Substitutions in a minibinder against lipoprotein LppE

The binder covers a stretch of β-strands and neighbouring loops on LppE, a lipoprotein from Mycobacteriaceae. The surface mixes aliphatic and aromatic side chains with polar and acidic ones, and a 69-residue helical minibinder lies across it. Nothing here is measured in a binding experiment: all structures and effects are computational predictions.

Target sequence: MRGAALWLPTAMAVVAASACSTPPSALGTRTAEVRIADGSAERFPVICNQYEWQWIIETPESDPGFTAIVNTGETVTAELVHLRGVDGFSGTFGRDVVGEGTARVDNGVFHISGTAFGGTEDDPAAMLDREFRISTDC

Starting binder sequence: GPYSFRDEYIREIYYDIIKRLAKAVFPDDPDLAEEFLDLLENAAENDFEDFKKVLQRLMALYKERREQQ

Predicted structure:
């Protein structure tokens, strides 16, 4: 007597458990967010170096890029911010010299903001002030 | 060491500002702007605080000229 073979389609849900973690860089690269005036935030890789109570925060690439120096002694102060081609702006804040700047550190995040003096890609000869905001988790 | 070039590095950053300011202060006299930059480079070789004082004065001069226009 004939038996009918029944083929049941088994719905296979392939669960791709992707625990995709970005591999750490060989240098432990950190990032910064930078915003000029009301422009879009831009992200940069940064290298942070500490000497005593001073932090030097720099992009590996000079342009577009920035250098920031923060003093972390008894009070946290911004010493220098030098912006090179960030959102079309190149300018500088230097404490007691040009521009304005403040810094704070909250939960390991540096927040550096102020006003830099410089020019734009559209008018490099223009001399103007632009607000900047930098944050990085060094 | 990591601090052997710190003052020189900061000096290079401030030098870029000074070049921009000199062009803005002396827009019609490039020879005078060049002469000022040469004097500043010589000063910068000797004392970083003197370098900052020159930059402060150049910035003050620029602000005065902007206000007169």
């Amino acid at each position: 007597m004939r038996g009918a073979a029944l083929w049941l389609p088994t719905a296979m849900a392939v669960v791709a458990a992707s625990a995709c973690s970005t591999p750490p860089s060989a240098l432990g690269t950190r990032t910064a967010e930078v915003r000029i005036a009301d422009g879009s935030a831009e992200r940069f890789p940064v290298i942070c170096n500490q000497y005593e109570w001073q932090w030097i925060i720099e992009t590996p690439e000079s342009d577009p890029g920035f250098t920031a120096i923060v003093n972390t002694g008894e009070t946290v102060t911004a010493e220098l911010v030098h912006l090179r081609g960030v959102d079309g702006f190149s300018g500088t804040f230097g404490r007691d010299v040009v521009g304005e700047g403040t810094a704070r550190v909250d939960n390991g995040v540096f927040h550096i903001s102020g006003t830099a003096f410089g020019g734009t890609e559209d008018d490099p000869a223009a001399m103007l002030d632009r607000e900047f905001r930098i944050s990085t988790d060094c | 060491g990591p601090y052997s070039f710190r003052d020189e590095y900061i000096r290079e950053i401030y030098y870029d500002i000074i070049k921009r300011l000199a062009k803005a202060v002396f827009p019609d006299d490039p020879d005078l702007a060049e002469e000022f930059l040469d004097l500043l480079e010589n000063a910068a070789e000797n004392d970083f605080e003197d370098f900052k004082k020159v930059l402060q004065r150049l910035m003050a001069l620029y602000k005065e000229r902007r206000e007169q226009q």

At the start, binder helix 1 runs over the target's strands, from Q54 and E58 past L80 and H82 to T92. Helix 3 meets target V97, V98, F117 and M127. Each variant is made from, and compared with, the best design so far, called the baseline. Substitutions always refer to the binder.

The first variant combines I10M and I13A in helix 1. I10 rests on target I69, and I13 on target L80 and H82. The pair is predicted to boost binding greatly and becomes the baseline. The binder shifts: M10 reaches target L80, while A13 keeps both of its neighbours and adds target T92, including a hydrogen bond from its own backbone. A smaller side chain at 13 probably lets the helix settle closer to the strands, though the two substitutions are not separated here.

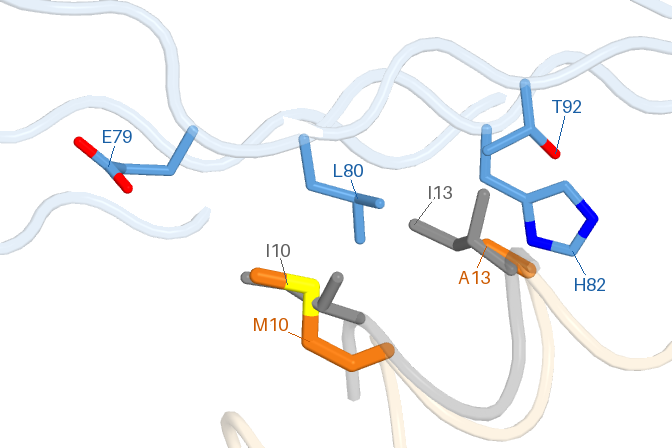
I10M and I13A near target E79, L80, H82 and T92, with the old binder laid onto the new pose, old side chains in gray, new ones in orange and target residues in blue. Each close-up shows one of several predicted models, with close polar atoms joined by dashes; some don't hold up in repeat predictions, and the text doesn't count them.

Y9F and Y14N replace two tyrosines of helix 1. Y9 lies against target I56, T67 and I69 and hydrogen-bonds to E58, while Y14 covers target T92, G94, V97 and V98. The predicted effect is strongly negative, and the baseline stands. The pose moves, placing F9 near much of the patch Y14 had covered, and N14 makes only a hydrogen bond to target T92. Losing the bond to E58, the ring at 14, or both may unseat the helix.

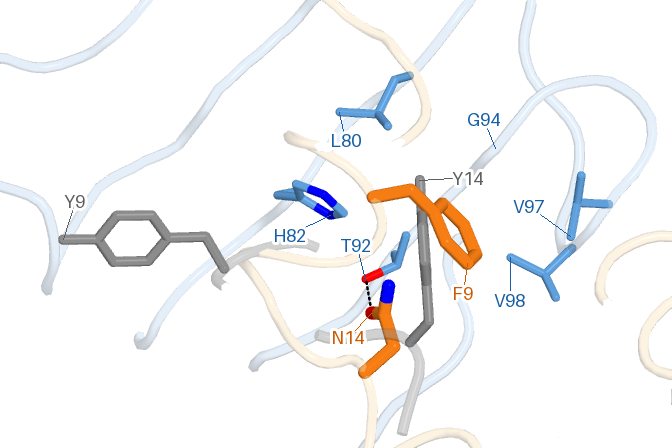
Y9F and Y14N, with the old binder overlaid on the new pose, near target L80, H82, T92, G94, V97 and V98.

Next come E12Y and R20G, also in helix 1. E12 grazes target H82, and R20 lies along target G119 and M127. Predicted binding is essentially unchanged, so neither is kept. Y12 remains marginal and G20 only brushes M127. The arginine's contacts seem dispensable here, unless gains elsewhere, such as binder Q56 bonding to the backbone of target D96, offset them.

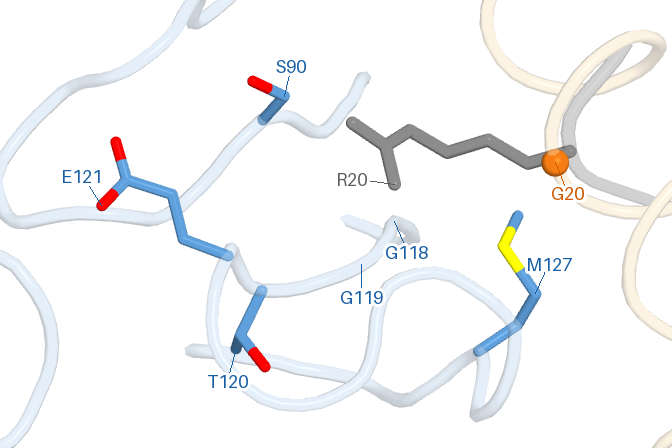
R20G near target S90, G118, G119, T120, E121 and M127.

L21N changes a helix 1 leucine that touches target F117 and M127. It is predicted to diminish binding and is dropped. N21 keeps M127 but loses F117. A polar amide is probably a poor match for these two hydrophobic side chains.

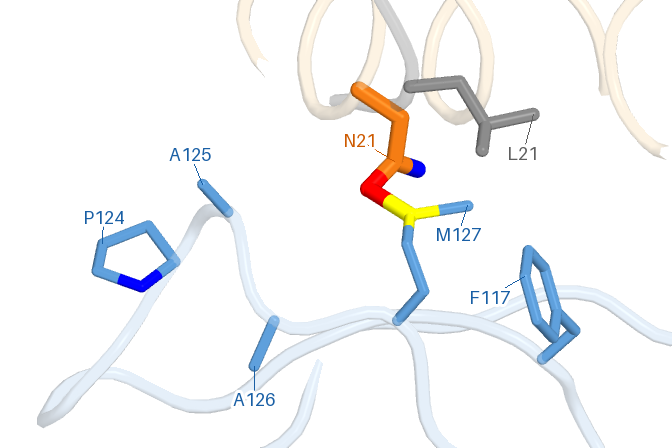
L21N near target F117, P124, A125, A126 and M127.

K23Y in helix 1 and K63F in helix 3 replace lysines that have no lasting contact with the target. The predicted effect is positive, and both enter the baseline. Y23 still makes no consistent contact, whereas F63 meets target F117. This aromatic pairing is a plausible source of the gain, but an indirect contribution from Y23 cannot be excluded.

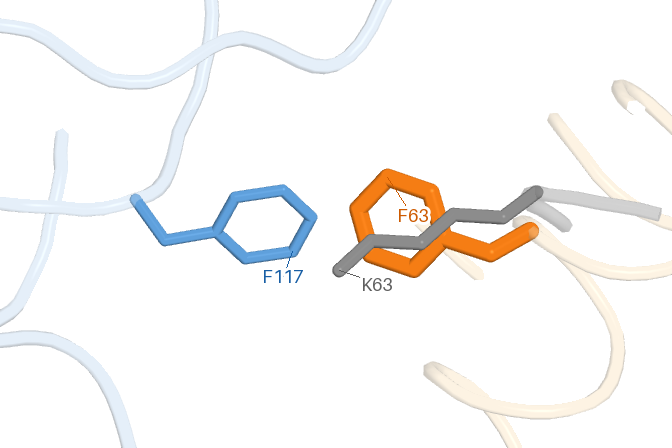
K63F beside target F117.

E12Q and D16L remove two acidic side chains from helix 1. E12 now sits against target H82, and D16 hydrogen-bonds to it. Together they are predicted to diminish binding, and the baseline is retained. Q12 only skims the histidine, while L16 turns to target S90 and G91. Leucine cannot replace the hydrogen bond, which may explain the loss, although the substitution at 12 could share the blame.

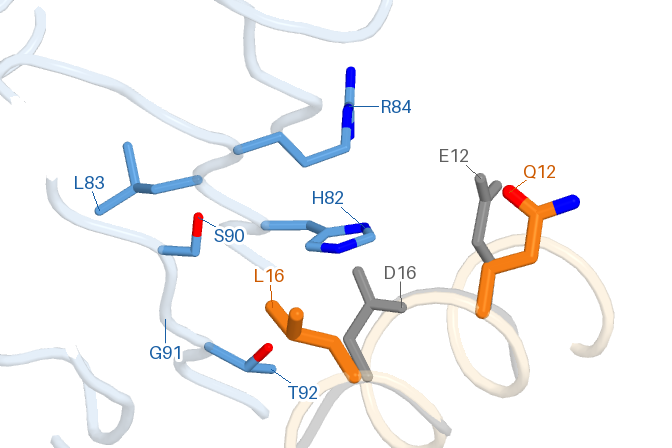
E12Q and D16L near target H82, R84, S90, G91 and T92.

Another variant pairs D16S with L21W, changing the hydrogen-bond partner of target H82 and the leucine against target F117 and M127. The predicted effect is large and negative, so both are discarded. S16 bonds to target T92 instead of H82, and W21 touches only M127. New bonds from binder R20 to the target backbone do not compensate. Serine may be too short to reach the histidine and tryptophan too bulky for its site, but their shares are unknown.

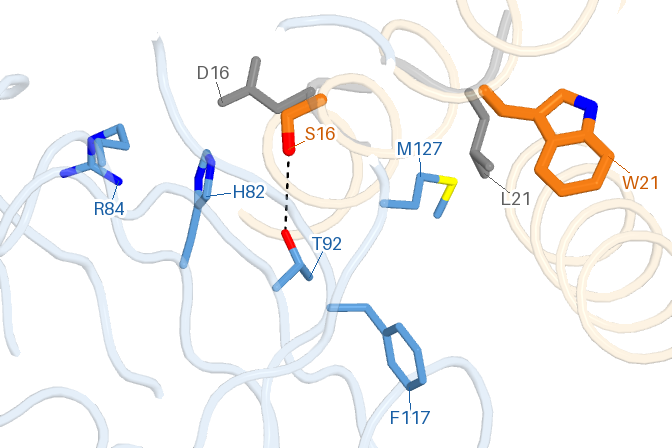
D16S and L21W near target H82, R84, T92, F117 and M127.

A24R lengthens a helix 1 residue that lightly touches target A125 and M127. This is predicted to diminish binding and is not kept. R24 lies against M127, and helix 3 even gains contacts, so the contacts do not explain the result. Placing a charge beside a nonpolar loop segment is one possible cost.

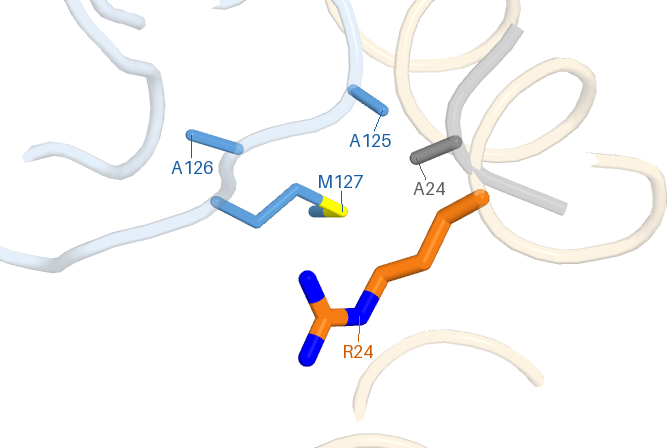
A24R near target A125, A126 and M127.

Y14K alters only the tyrosine that covers target T92, G94 and V97. It is predicted to diminish binding sharply, and the baseline stays. The binder can no longer be placed reliably, so no new contacts can be described. Glycine leaves room for a flat ring to lie against a strand, and a flexible, charged lysine probably cannot fill that role.

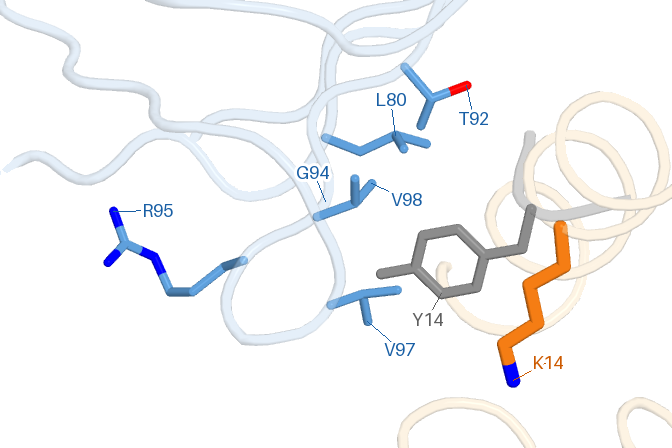
Y14K near target L80, T92, G94, R95, V97 and V98.

F5R, near the start of helix 1, replaces a ring that leans on target Y51. The predicted effect is neutral, and F5 remains. R5 forms a salt bridge with target E58, while binder R6 loses its bridge to target E79. The gain appears to be balanced by the contacts given up.

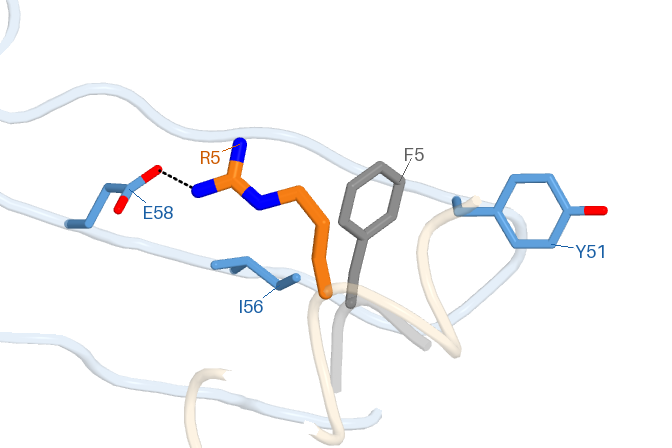
F5R near target Y51, I56 and E58.

F5Y adds a hydroxyl to the same ring beside target Y51. Predicted binding holds level, and the variant is set aside. Y5 keeps Y51 and also reaches target I56. With arginine tolerated too, this position seems permissive.

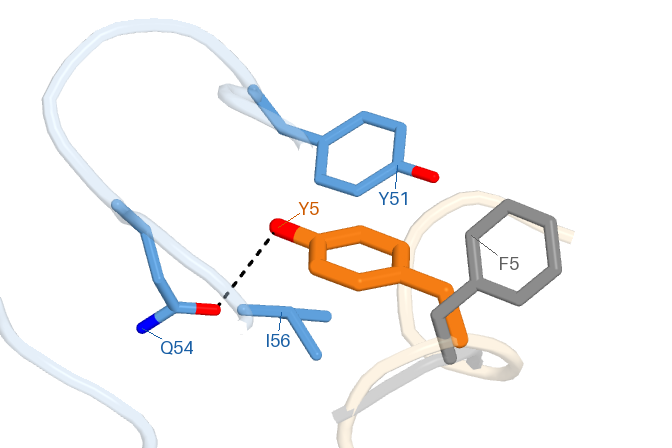
F5Y near target Y51, Q54 and I56.

P2V lies in the binder's N-terminal loop, where proline has only a glancing contact with target Q54. No appreciable change in binding is predicted, and the baseline is unchanged. V2 has no persistent partner, consistent with a position on the fringe of the interface.

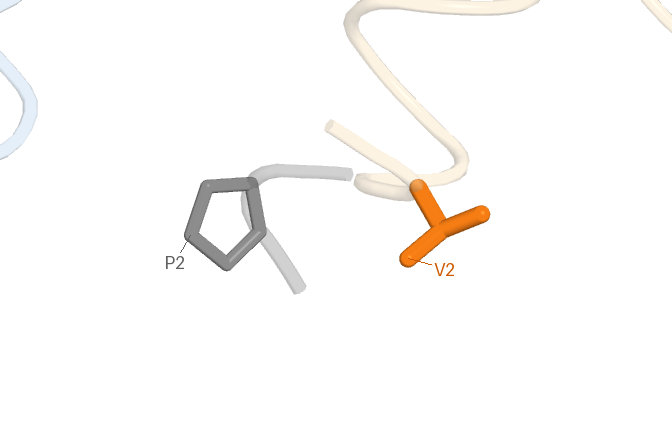
P2V with the old binder overlaid on the new pose and no target residue close enough to be drawn.

Y9L is combined with M10I, which restores the starting residue at 10. Y9 contacts target I56, T67 and I69 and hydrogen-bonds to E58, and M10 touches target E79 and L80. The predicted effect is neutral, so neither is adopted. L9 stays against I56, E58 and T67 without the hydrogen bond, and I10 returns to target I69. Neither tyrosine at 9 nor methionine at 10 looks essential, which points toward I13A in the first variant and Y14N in the second as the more influential substitutions.

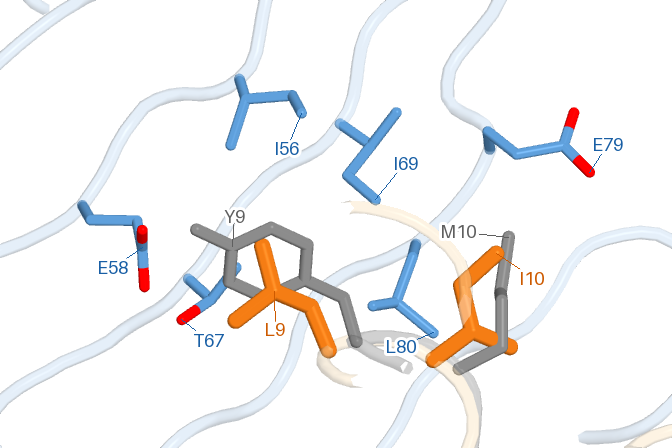
Y9L and M10I near target I56, E58, T67, I69, E79 and L80.

In helix 3, K52Y and F63L change residues that touch target V97 and F117, respectively. The variant is predicted to diminish binding and is dropped. Y52 keeps the contact with V97, but L63 has no regular target partner. The lost contact with F117 may contribute, though tyrosine at 52 could carry a cost of its own.

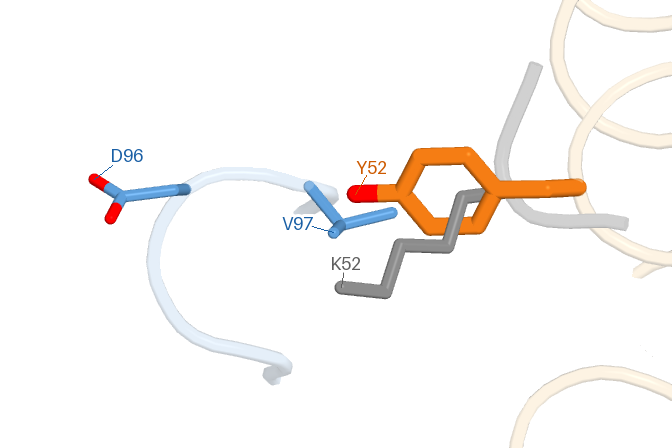
K52Y near target D96 and V97.

A13S adds a hydroxyl to the alanine that sits against target L80 and H82 and bonds through its backbone to target T92. The predicted effect is strongly negative, and alanine stays. S13 preserves the backbone bond and the H82 contact but loses L80. The site probably wants a side chain that is both small and nonpolar, since burying a hydroxyl is costly without a good partner.

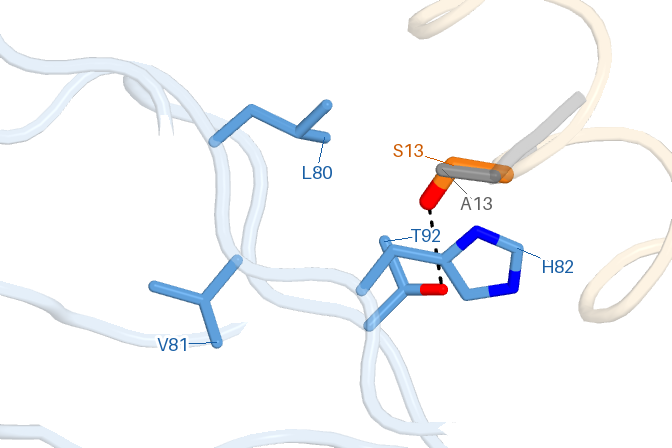
A13S near target L80, V81, H82 and T92.

I17M and F63I involve both interface helices. I17 touches target G91, T92 and F117, and F63 also meets F117. Binding is predicted to stay about the same, and neither is carried forward. M17 exchanges G91 for target V98, while I63 loses contact with the target. Either methionine compensates or the F63 contact matters less than the earlier pairs suggest.

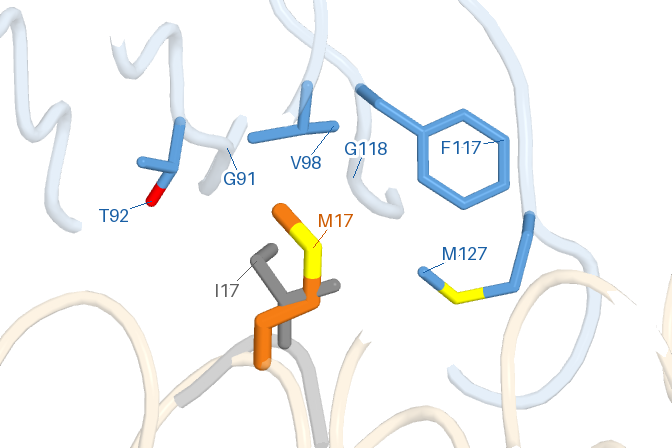
I17M near target G91, T92, V98, F117, G118 and M127.

Y14H puts a different ring in place of the tyrosine over target T92, G94 and V97. It is predicted to diminish binding, and Y14 is retained. H14 reaches only V97, and new hydrogen bonds from helix 3 to the target backbone do not make up for that. Histidine fares less badly than lysine, which suggests that a ring helps but that this one is too small or too polar to span the patch.

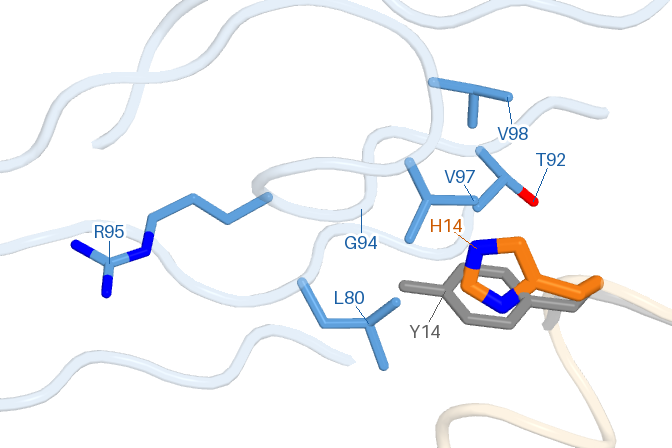
Y14H near target L80, T92, G94, R95, V97 and V98.

Y9K replaces the tyrosine that lies against target I56, T67 and I69 and hydrogen-bonds to E58. It is predicted to boost binding and becomes the baseline. K9 forms a salt bridge with E58 and keeps T67. Binder F5 now reaches target I56, binder R6 trades its bridge to target E79 for a hydrogen bond to Q54, and binder L21 leaves target F117. Since leucine at 9 brought no gain, charge pairing is the likely advantage, perhaps helped by these adjustments.

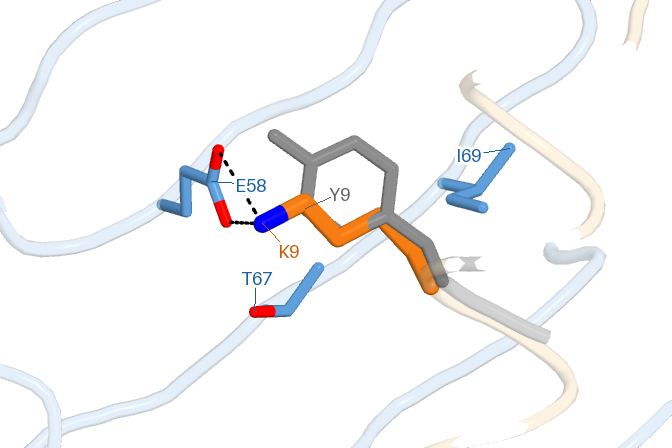
Y9K near target E58, T67 and I69, with the old binder overlaid on the new pose.

This variant is the best design overall. It carries Y9K, I10M, I13A, K23Y and K63F, has a confidently modelled interface, and is predicted to bind far better than the starting design.

Final binder sequence: GPYSFRDEKMREAYYDIIKRLAYAVFPDDPDLAEEFLDLLENAAENDFEDFKKVLQRLMALYFERREQQ

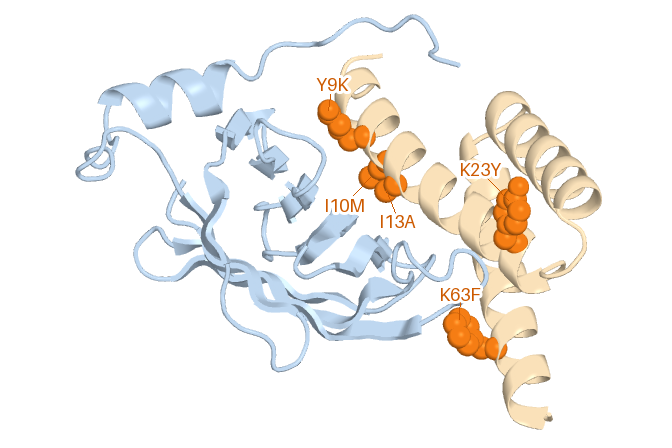
The whole final complex, with the target in pale blue, the binder in pale orange and side chains that differ from the start as orange spheres.

On this target, the predictions favor a helix that lies close to the strands, with binder positions 13 and 14 as its most sensitive points. Position 13 suits a small nonpolar residue against target L80 and H82, and position 14 a broad aromatic ring over target T92, G94 and V97. At 9, lysine pairs with target E58. Aspartate at 16, bonded to target H82, seems worth keeping, although it was only changed alongside other residues.

Around target F117 and M127, the predictions favor hydrophobic side chains: leucine at binder position 21, isoleucine or methionine at 17 and, less certainly, phenylalanine at 63. Binder L55 and M59 cover target V97 and V98 but were never varied. Positions 2, 5, 10 and 20 appear more forgiving. The choices to avoid are serine at 13, lysine or histidine at 14, asparagine at 21 and arginine at 24, and probably also asparagine at 14 and tryptophan at 21.